Designing a minibinder for a FeoA-like protein

The target is a ferrous iron transporter FeoA-like domain-containing protein from Chloroflexota.

Target sequence: MTLLNAPQDTWLKVIALEGGRNLRARLTQYGLFEGDSVRVVRAAPLRGPLIIEVNGREIALGRRVADKIVVEAKDATGADRPTQ

Starting binder: SIIEKYYKKLSPEKKKVYDKLSKKFSSILKDFDGLPEEANEALAIAFANKELKKDLKEYLKFVRKAIKKFFSKKNLKKYDETKKEVLDYLKNN

Predicted starting complex, target first:
């Protein structure tokens, strides 16, 4: 799944940054790397950017950028969907 | 498209203002993948639904957070001025 389609308030692991070299460089300037733990705090209204927590700080990512960040749930132990 | 859906609901006067301001945002945000289209969608929604002015303000705040690390002070000032112009228009109309 991508960060755009991921559930909110769920800790996720970044497994790939899909996109060109320039997009990858921009994301690393935000301090977002493959292997990082990220959480979608909320989406801005009006189909706006996602607010992401990573490394103890919040950043904003546009929807098209978020759709290029491949993630997976960090807690997949025996559950199809972890309960809250 | 999202833009077409909401744009067609606008009065002729609002269409003229939307066209002006959407072009300004597209120019300011041109180097950010997808942001010109995303901003124009948000603008169209808010122009068609005046009650969403507060949501547009929050949207534009988050866009600013996304761009500020990459913008010069001059370009960020242009963004802030355009944001003010939009929100002032929607307050009065």
């Amino acid at each position: 799944m991508t960060l755009l389609n991921a559930p909110q308030d769920t800790w996720l692991k970044v497994i790939a940054l899909e996109g060109g070299r320039n997009l990858r460089a921009r994301l690393t300037q935000y301090g977002l790397f493959e292997g990082d733990s990220v959480r979608v705090v909320r989406a801005a209204p009006l189909r706006g950017p996602l607010i992401i927590e990573v490394n103890g700080r919040e950043i904003a990512l546009g929807r098209r950028v978020a759709d290029k960040i491949v993630v997976e749930a960090k807690d997949a132990t025996g559950a199809d969907r972890p309960t809250q | 498209s999202i833009i077409e859906k909401y744009y067609k609901k606008l009065s002729p006067e609002k269409k003229k203002v939307y066209d002006k301001l959407s072009k300004k945002f597209s120019s300011i945000l041109k180097d950010f993948d997808g942001l010109p289209e995303e901003a124009n969608e948000a603008l169209a929604i808010a122009f068609a639904n005046k009650e969403l002015k507060k949501d547009l303000k929050e949207y534009l705040k988050f866009v600013r957070k996304a761009i500020k690390k990459f913008f010069s002070k001059k370009n960020l000032k242009k963004y802030d001025e355009t944001k003010k112009e939009v929100l002032d228009y929607l307050k009065n109309n």

Nothing here was measured in the laboratory: all structures and all changes in binding are computed predictions.

Trial 1. The starting binder cannot be placed reliably on the target, so its contacts are unknown. What does F70K, in its fourth helix, do?

Result: The variant is predicted to bind more weakly. Trading an aromatic ring for a positive charge leaves the placement uncertain, with no contacts to explain the loss.

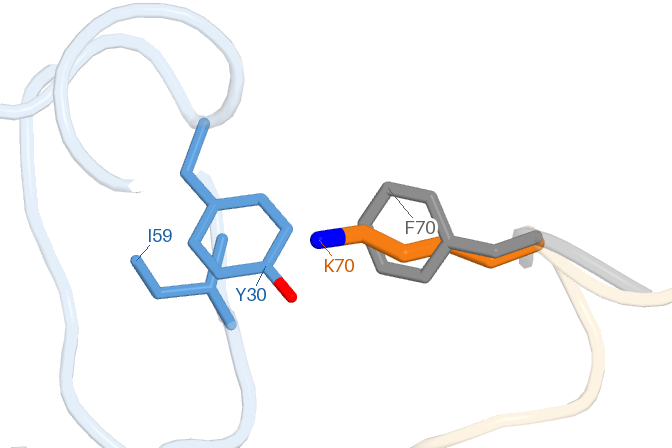
F70K near target Tyr30 and Ile59, with the two binders superimposed, the old side chain in gray, the new one in orange and target residues in blue. The close-ups each come from a single predicted structure, whose polar contacts are dashed; the text follows the consensus of the predictions, so the two can differ.

Trial 2. How does the starting binder respond to E38D + F62E, which shortens an acid in helix 3 and replaces a ring with an acid in helix 4?

Result: Predicted binding is weaker. There is still no dependable binding mode, and the two effects cannot be separated.

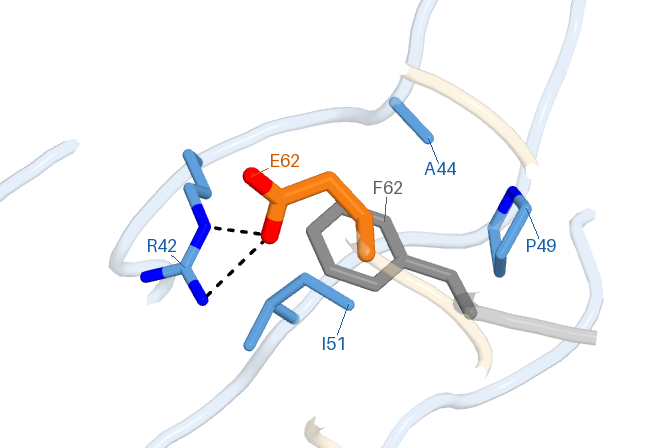
F62E with target Arg42, Ala44, Pro49 and Ile51.

Trial 3. What follows from I2L + A46Q, which reshapes a hydrophobic side chain in helix 1 and adds a polar one in helix 3?

Result: This pair is also predicted to bind more weakly, for reasons its uncertain placement cannot reveal. The starting binder remains the current lead.

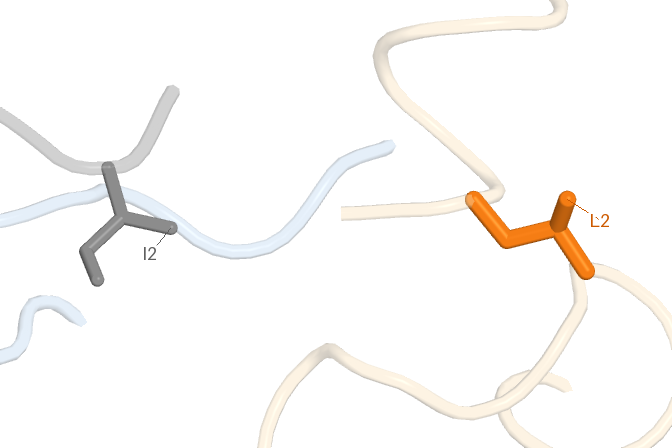
I2L with the two binders superimposed and no target residue near enough to draw.

Trial 4. L35F + E38D + A66F adds a ring to each of helices 3 and 4 and shortens Glu38. How does it compare with the start?

Result: It is predicted to bind more tightly and becomes the current lead, now with a well-defined position. Binder Phe35 lies against target Pro49, Ala60, Leu61 and Gly62, and binder Phe66 against Ala60. Binder Asp38 meets target Pro49 and Arg63, hydrogen bonding to the latter's backbone. The rings plausibly cover exposed nonpolar surface, though no mutation can be credited alone.

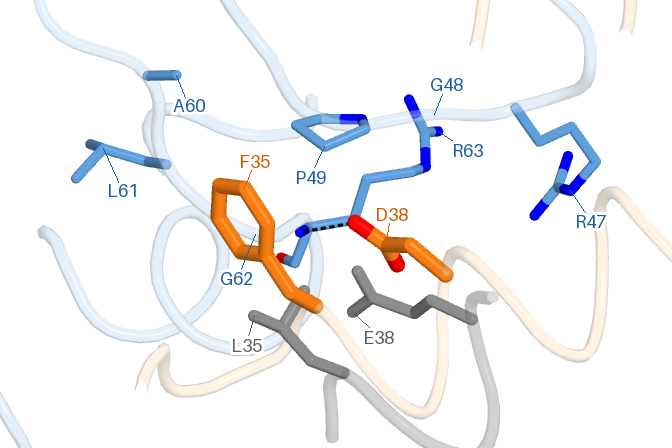
E38D and L35F with target Pro49, Ala60, Leu61, Gly62 and Arg63.

Trial 5. Binder Tyr59, in helix 4, rests on target Gly48 and Pro49. What happens when Y59F removes its hydroxyl?

Result: The model predicts tighter binding, and Y59F joins the current lead. Phe59 touches the same two residues, so the gain may come from no longer pressing a polar group against a largely nonpolar stretch of loop.

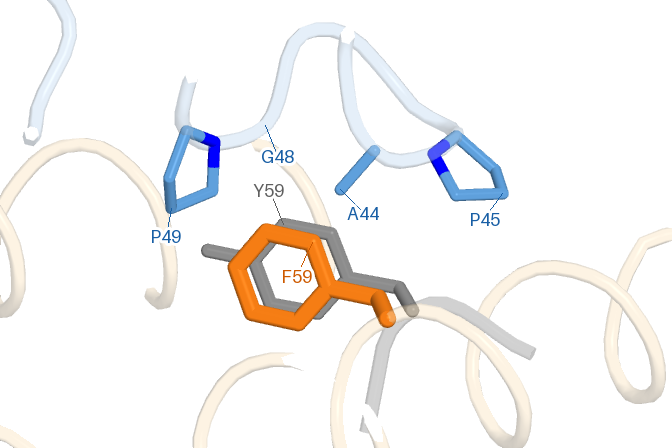
Y59F with target Ala44, Pro45, Gly48 and Pro49.

Trial 6. Binder Gly34, in a loop, grazes target Gly62, Arg64 and Val65, while Phe59 covers Gly48 and Pro49. What is the effect of G34Q + F59I?

Result: The variant is predicted to bind much more weakly and loses its defined position. Glutamine may crowd a tight turn, or isoleucine may be a poor substitute for the flat ring.

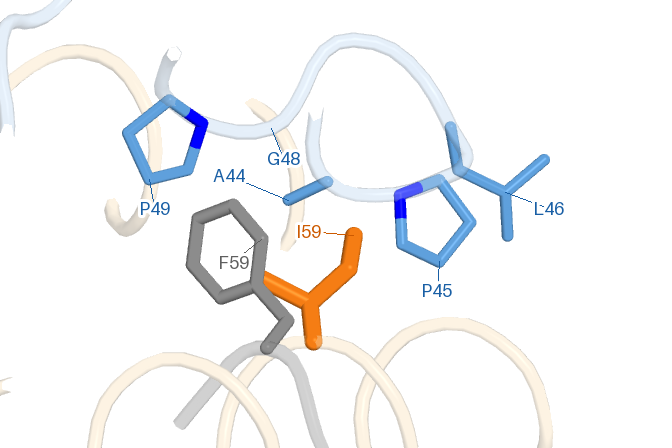
F59I with target Pro45, Leu46, Gly48 and Pro49.

Trial 7. In helix 4, binder Lys69 brushes target Glu58 and binder Phe70 leans on target Tyr30. What does K69R + F70L change?

Result: Predicted binding is about the same, and the current lead is kept. Arg69 is just as marginal, Leu70 has no lasting contact, and binder Phe66 picks up target Ile51. The ring at 70 seems dispensable here, unless the other changes offset its loss.

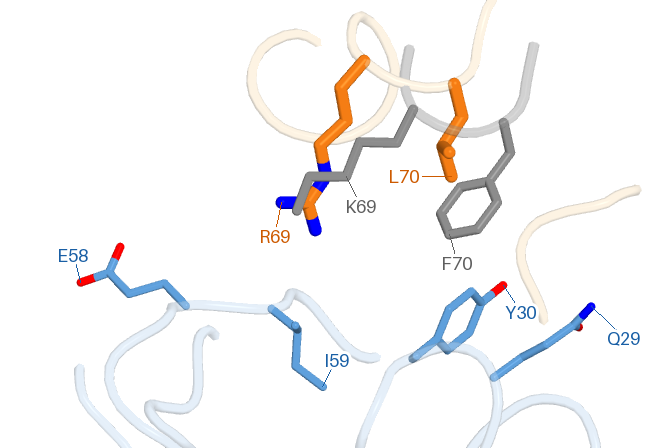
F70L and K69R with target Gln29, Tyr30, Glu58 and Ile59.

Trial 8. Binder Phe35, Asp38 and Phe59 all meet target Pro49, and Asp38 hydrogen bonds to the backbone of target Arg63. How does F35L + D38Q + F59Y fare?

Result: Far weaker binding is predicted, with no reliable placement. Restoring the hydroxyl at 59 reverses an earlier gain, and the smaller side chain at 35 and the lost charge at 38 may add to the cost.

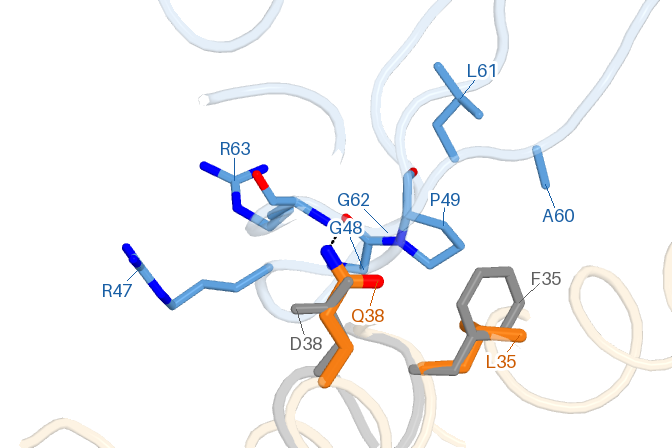
D38Q and F35L with target Gly48, Pro49, Ala60, Gly62 and Arg63.

Trial 9. What about F35I + F59Y, which alters the binder's rings over target Pro49 and Ala60 (position 35) and Gly48 and Pro49 (position 59) but leaves Asp38 alone?

Result: Again the binder is predicted to bind much more weakly and cannot be placed with confidence. Tyr59 is the natural suspect, having already compared poorly with phenylalanine, but the share due to Ile35 is unknown.

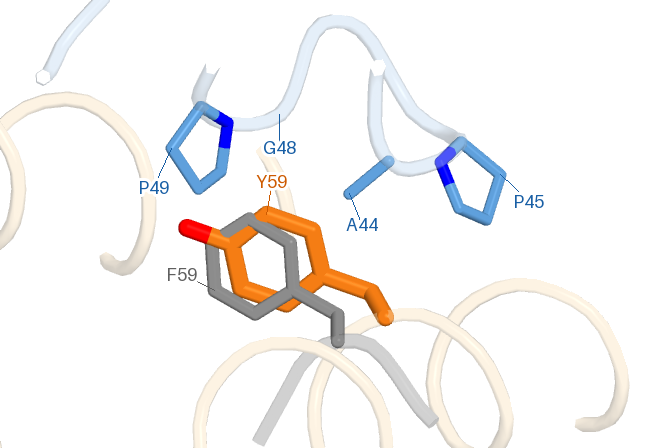
F59Y with target Ala44, Pro45, Gly48 and Pro49.

Trial 10. Binder Asp38 sits against target Gly48, Pro49 and Arg63, and binder Phe66 spans Tyr30 and Ala60. What does D38Q + F66V do?

Result: Predicted binding becomes much weaker and the placement uncertain. Valine may be too short to span that patch, and neutral glutamine may be a poorer partner for the backbone of target Arg63.

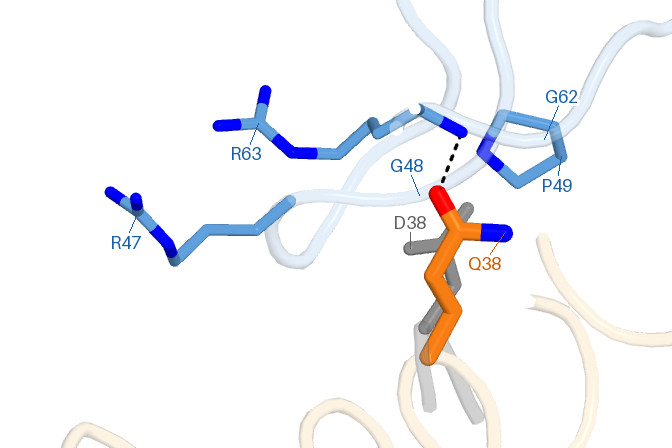
D38Q with target Gly48, Pro49, Gly62 and Arg63.

Trial 11. Binder Asp31, in a loop, lightly touches target Arg26 and Tyr30, while binder Phe62 lies against Arg42, Ala44 and Ile51. What comes of D31Q + F62E?

Result: The variant is predicted to bind much more tightly and becomes the current lead. Glu62 forms a salt bridge with target Arg42 and still touches Ala44, and Gln31 makes a backbone hydrogen bond with Arg26. Binder Val63 now reaches target Pro49, and binder Lys69 hydrogen bonds to the backbone of target Glu58. Charge pairing is a plausible contributor, although Gln31 may share the credit. F62E was also part of the unfavorable pair in trial 2, so it may help only when other residues hold the binder in place.

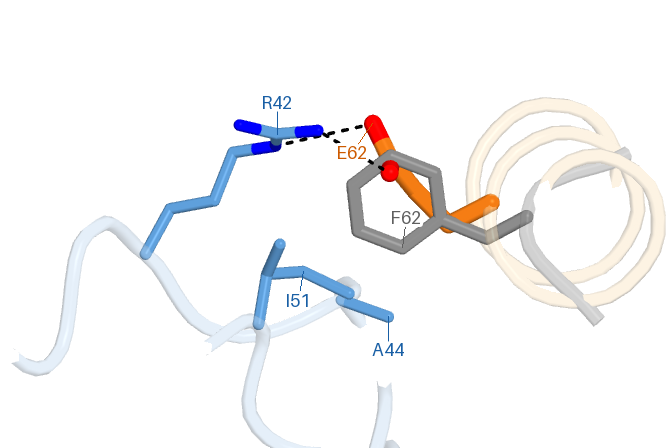
F62E with target Arg42, Ala44 and Ile51.

Trial 12. Binder Pro36 has no consistent target contact, Leu52 touches target Leu46, and Phe59 covers Pro45, Gly48 and Pro49. How does P36R + L52D + F59Y compare?

Result: It is predicted to bind far more weakly, without a settled position. Besides bringing back the hydroxyl at 59, it puts a charge beside nonpolar target Leu46, which is probably costly. The role of Arg36 is unclear.

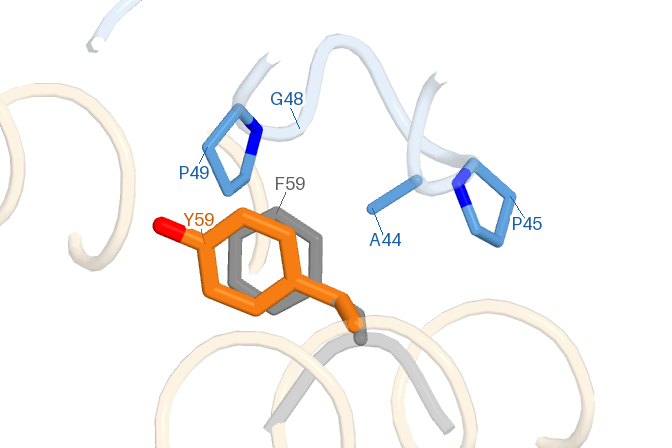
F59Y with target Ala44, Pro45, Gly48 and Pro49.

Trial 13. Binder Asp38 touches target Pro49 and Arg63 and hydrogen bonds to the Arg63 backbone. Does the extra methylene of D38E matter?

Result: It does, as the variant is predicted to bind more weakly. Glu38 keeps those contacts and adds target Gly62, but the salt bridge from binder Glu41 to target Arg47 disappears. The shorter acid probably makes its hydrogen bond with less disturbance to its neighbors.

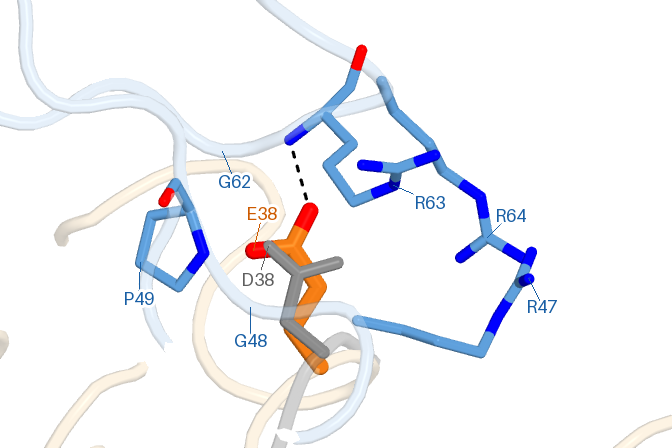
D38E with target Arg47, Pro49, Gly62 and Arg63.

Trial 14. Binder Asp55, in helix 4, rests against target Pro45 and Leu46. What happens with the nonpolar substitution D55V?

Result: Much weaker binding is predicted, and the defined placement is lost. The nonpolar neighbors do not explain this. Branched valine may fit poorly or unsettle the start of the helix, where aspartate is often favorable.

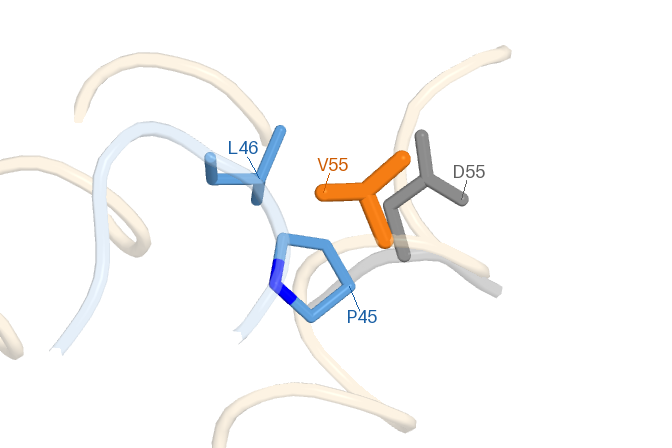
D55V beside target Pro45 and Leu46, with the variant superimposed on the current lead.

Trial 15. Binder Phe35 covers target Pro49 and Ala60 through Gly62, Val63 touches Pro49, and Phe66 meets Tyr30, Ile59 and Ala60. What does F35N + V63I + F66I do?

Result: The variant is predicted to bind much more weakly and has no trustworthy placement. Removing both rings, one for a polar amide, probably strips too much hydrophobic cover from around target Ala60. Ile63 cannot be judged separately.

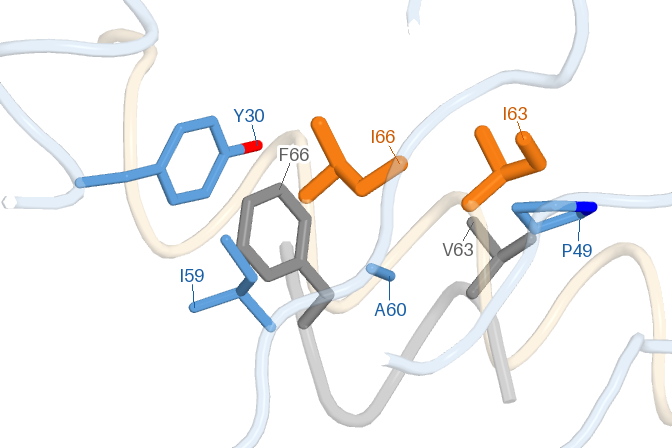
F66I and V63I with target Tyr30, Pro49, Ile59 and Ala60.

Trial 16. Binder Asp33 touches target Leu23 and forms a salt bridge with Arg26, while binder Glu37 lies against Arg64. What is the effect of D33G + E37L?

Result: Predicted binding is far weaker, and the position becomes uncertain. Both mutations remove an acid near a target arginine, and glycine may also loosen the binder's loop.

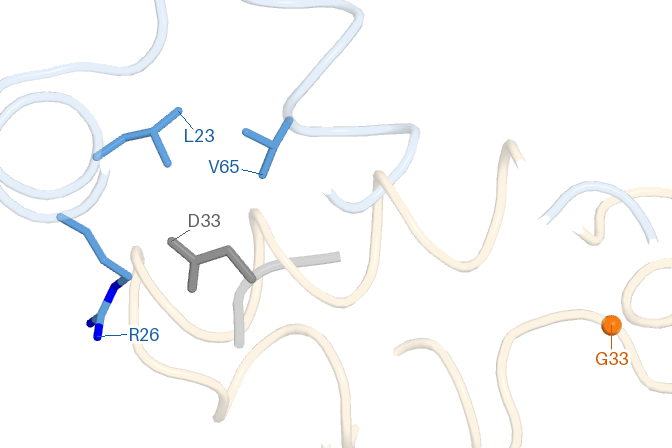
D33G near target Leu23, Arg26 and Val65, with the variant superimposed on the current lead.

Trial 17. In helix 3, binder Phe35 lies against target Pro49, Ala60, Leu61 and Gly62, and binder Glu41 forms a salt bridge with Arg47. How does F35I + E41N fare?

Result: It is predicted to bind more tightly and becomes the current lead. Ile35 only skims target Pro49, Ala60 and Gly62, and Asn41 has no persistent partner. Binder Glu37 and Val63 also lose their contacts with Arg64 and Pro49, respectively. These losses do not explain the gain, but they show that neither the ring nor that salt bridge is essential in this background. That adds to the suspicion on Tyr59 in trial 9.

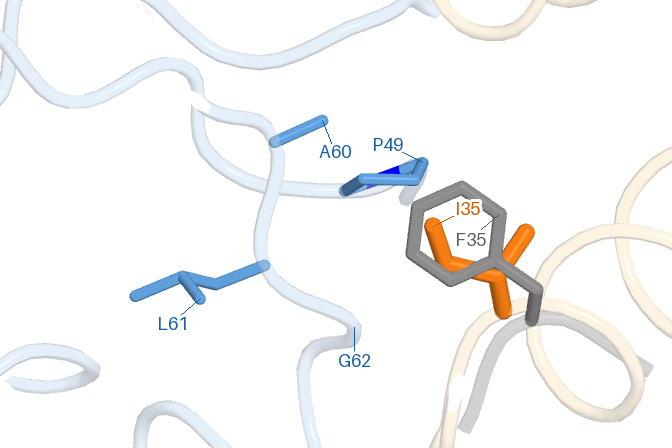
F35I with target Pro49, Ala60, Leu61 and Gly62.

Trial 18. Binder Phe66 meets target Tyr30, Ile59 and Ala60, and binder Lys69 hydrogen bonds to the backbone of target Glu58. What does F66Y + K69R bring?

Result: The model predicts weaker binding. Tyr66 keeps Ile59 and Ala60 but loses Tyr30, while Arg69 merely grazes Glu58. Either the hydroxyl's effect on the ring's fit or the missing hydrogen bond could be responsible.

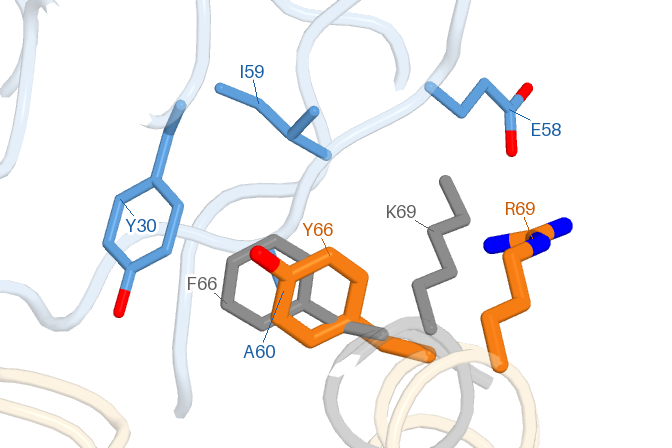
F66Y and K69R with target Tyr30, Glu58, Ile59 and Ala60.

Trial 19. Binder Leu56, in helix 4, touches target Leu46. What happens when L56F enlarges it?

Result: The variant is predicted to bind much more weakly, even though Phe56 still touches Leu46. The contacts offer no explanation, but the ring may be too bulky for the space it shares with neighboring binder residues.

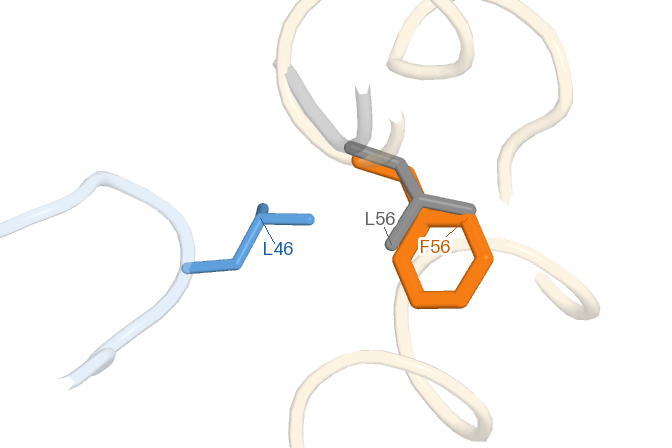
L56F with target Leu46.

The best design overall comes from trial 17. It carries D31Q + L35I + E38D + E41N + Y59F + F62E + A66F, has a confidently modelled interface, and is predicted to bind much more tightly than the starting binder.

Final binder: SIIEKYYKKLSPEKKKVYDKLSKKFSSILKQFDGIPEDANNALAIAFANKELKKDLKEFLKEVRKFIKKFFSKKNLKKYDETKKEVLDYLKNN

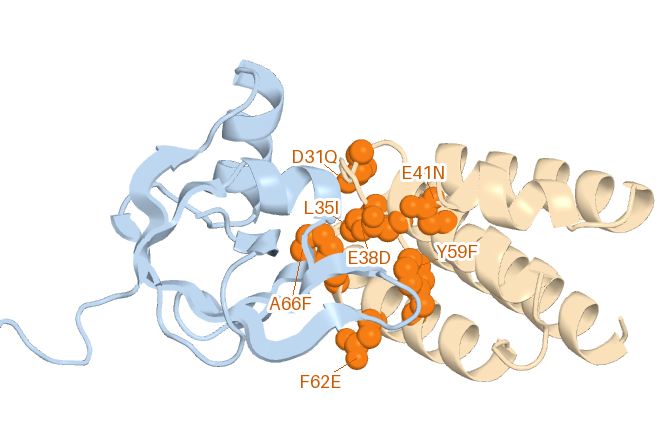
The final complex, with the target in pale blue, the binder in pale orange and side chains that differ from the start as orange spheres.

The predictions favor close nonpolar cover of the target loop from Pro45 to Pro49. Binder Ala42, Ile45, Leu52, Asp55 and Leu56 surround target Leu46, and binder Phe59 lies over Pro45, Gly48 and Pro49. Single mutations support phenylalanine over tyrosine at 59, leucine over phenylalanine at 56 and aspartate over valine at 55, so extra bulk or hydrophobicity is not a general recipe.

A second patch, target Tyr30, Ile59 and Ala60, appears to suit phenylalanine at binder position 66, although its alternatives were tried only alongside other mutations. Binder Phe32 and Phe70 also meet Tyr30, with 70 seemingly tolerant of leucine. Position 35 can be phenylalanine or isoleucine, depending on the background.

Around these patches, the models favor acids facing the target's arginines: binder Asp33 with Arg26, Glu37 with Arg64 and Glu62 with Arg42. Position 38 prefers aspartate to glutamate at the backbone of target Arg63, while binder Gln31 and Lys69 add hydrogen bonds involving backbone at target Tyr30 and Glu58. The salt bridge to target Arg47 appears optional. The predictions argue against a hydroxyl at 59, a ring at 56 and valine at 55 and, less certainly, against a charge at 52, a smaller side chain at 66 or removing the acids at 33 and 37 together.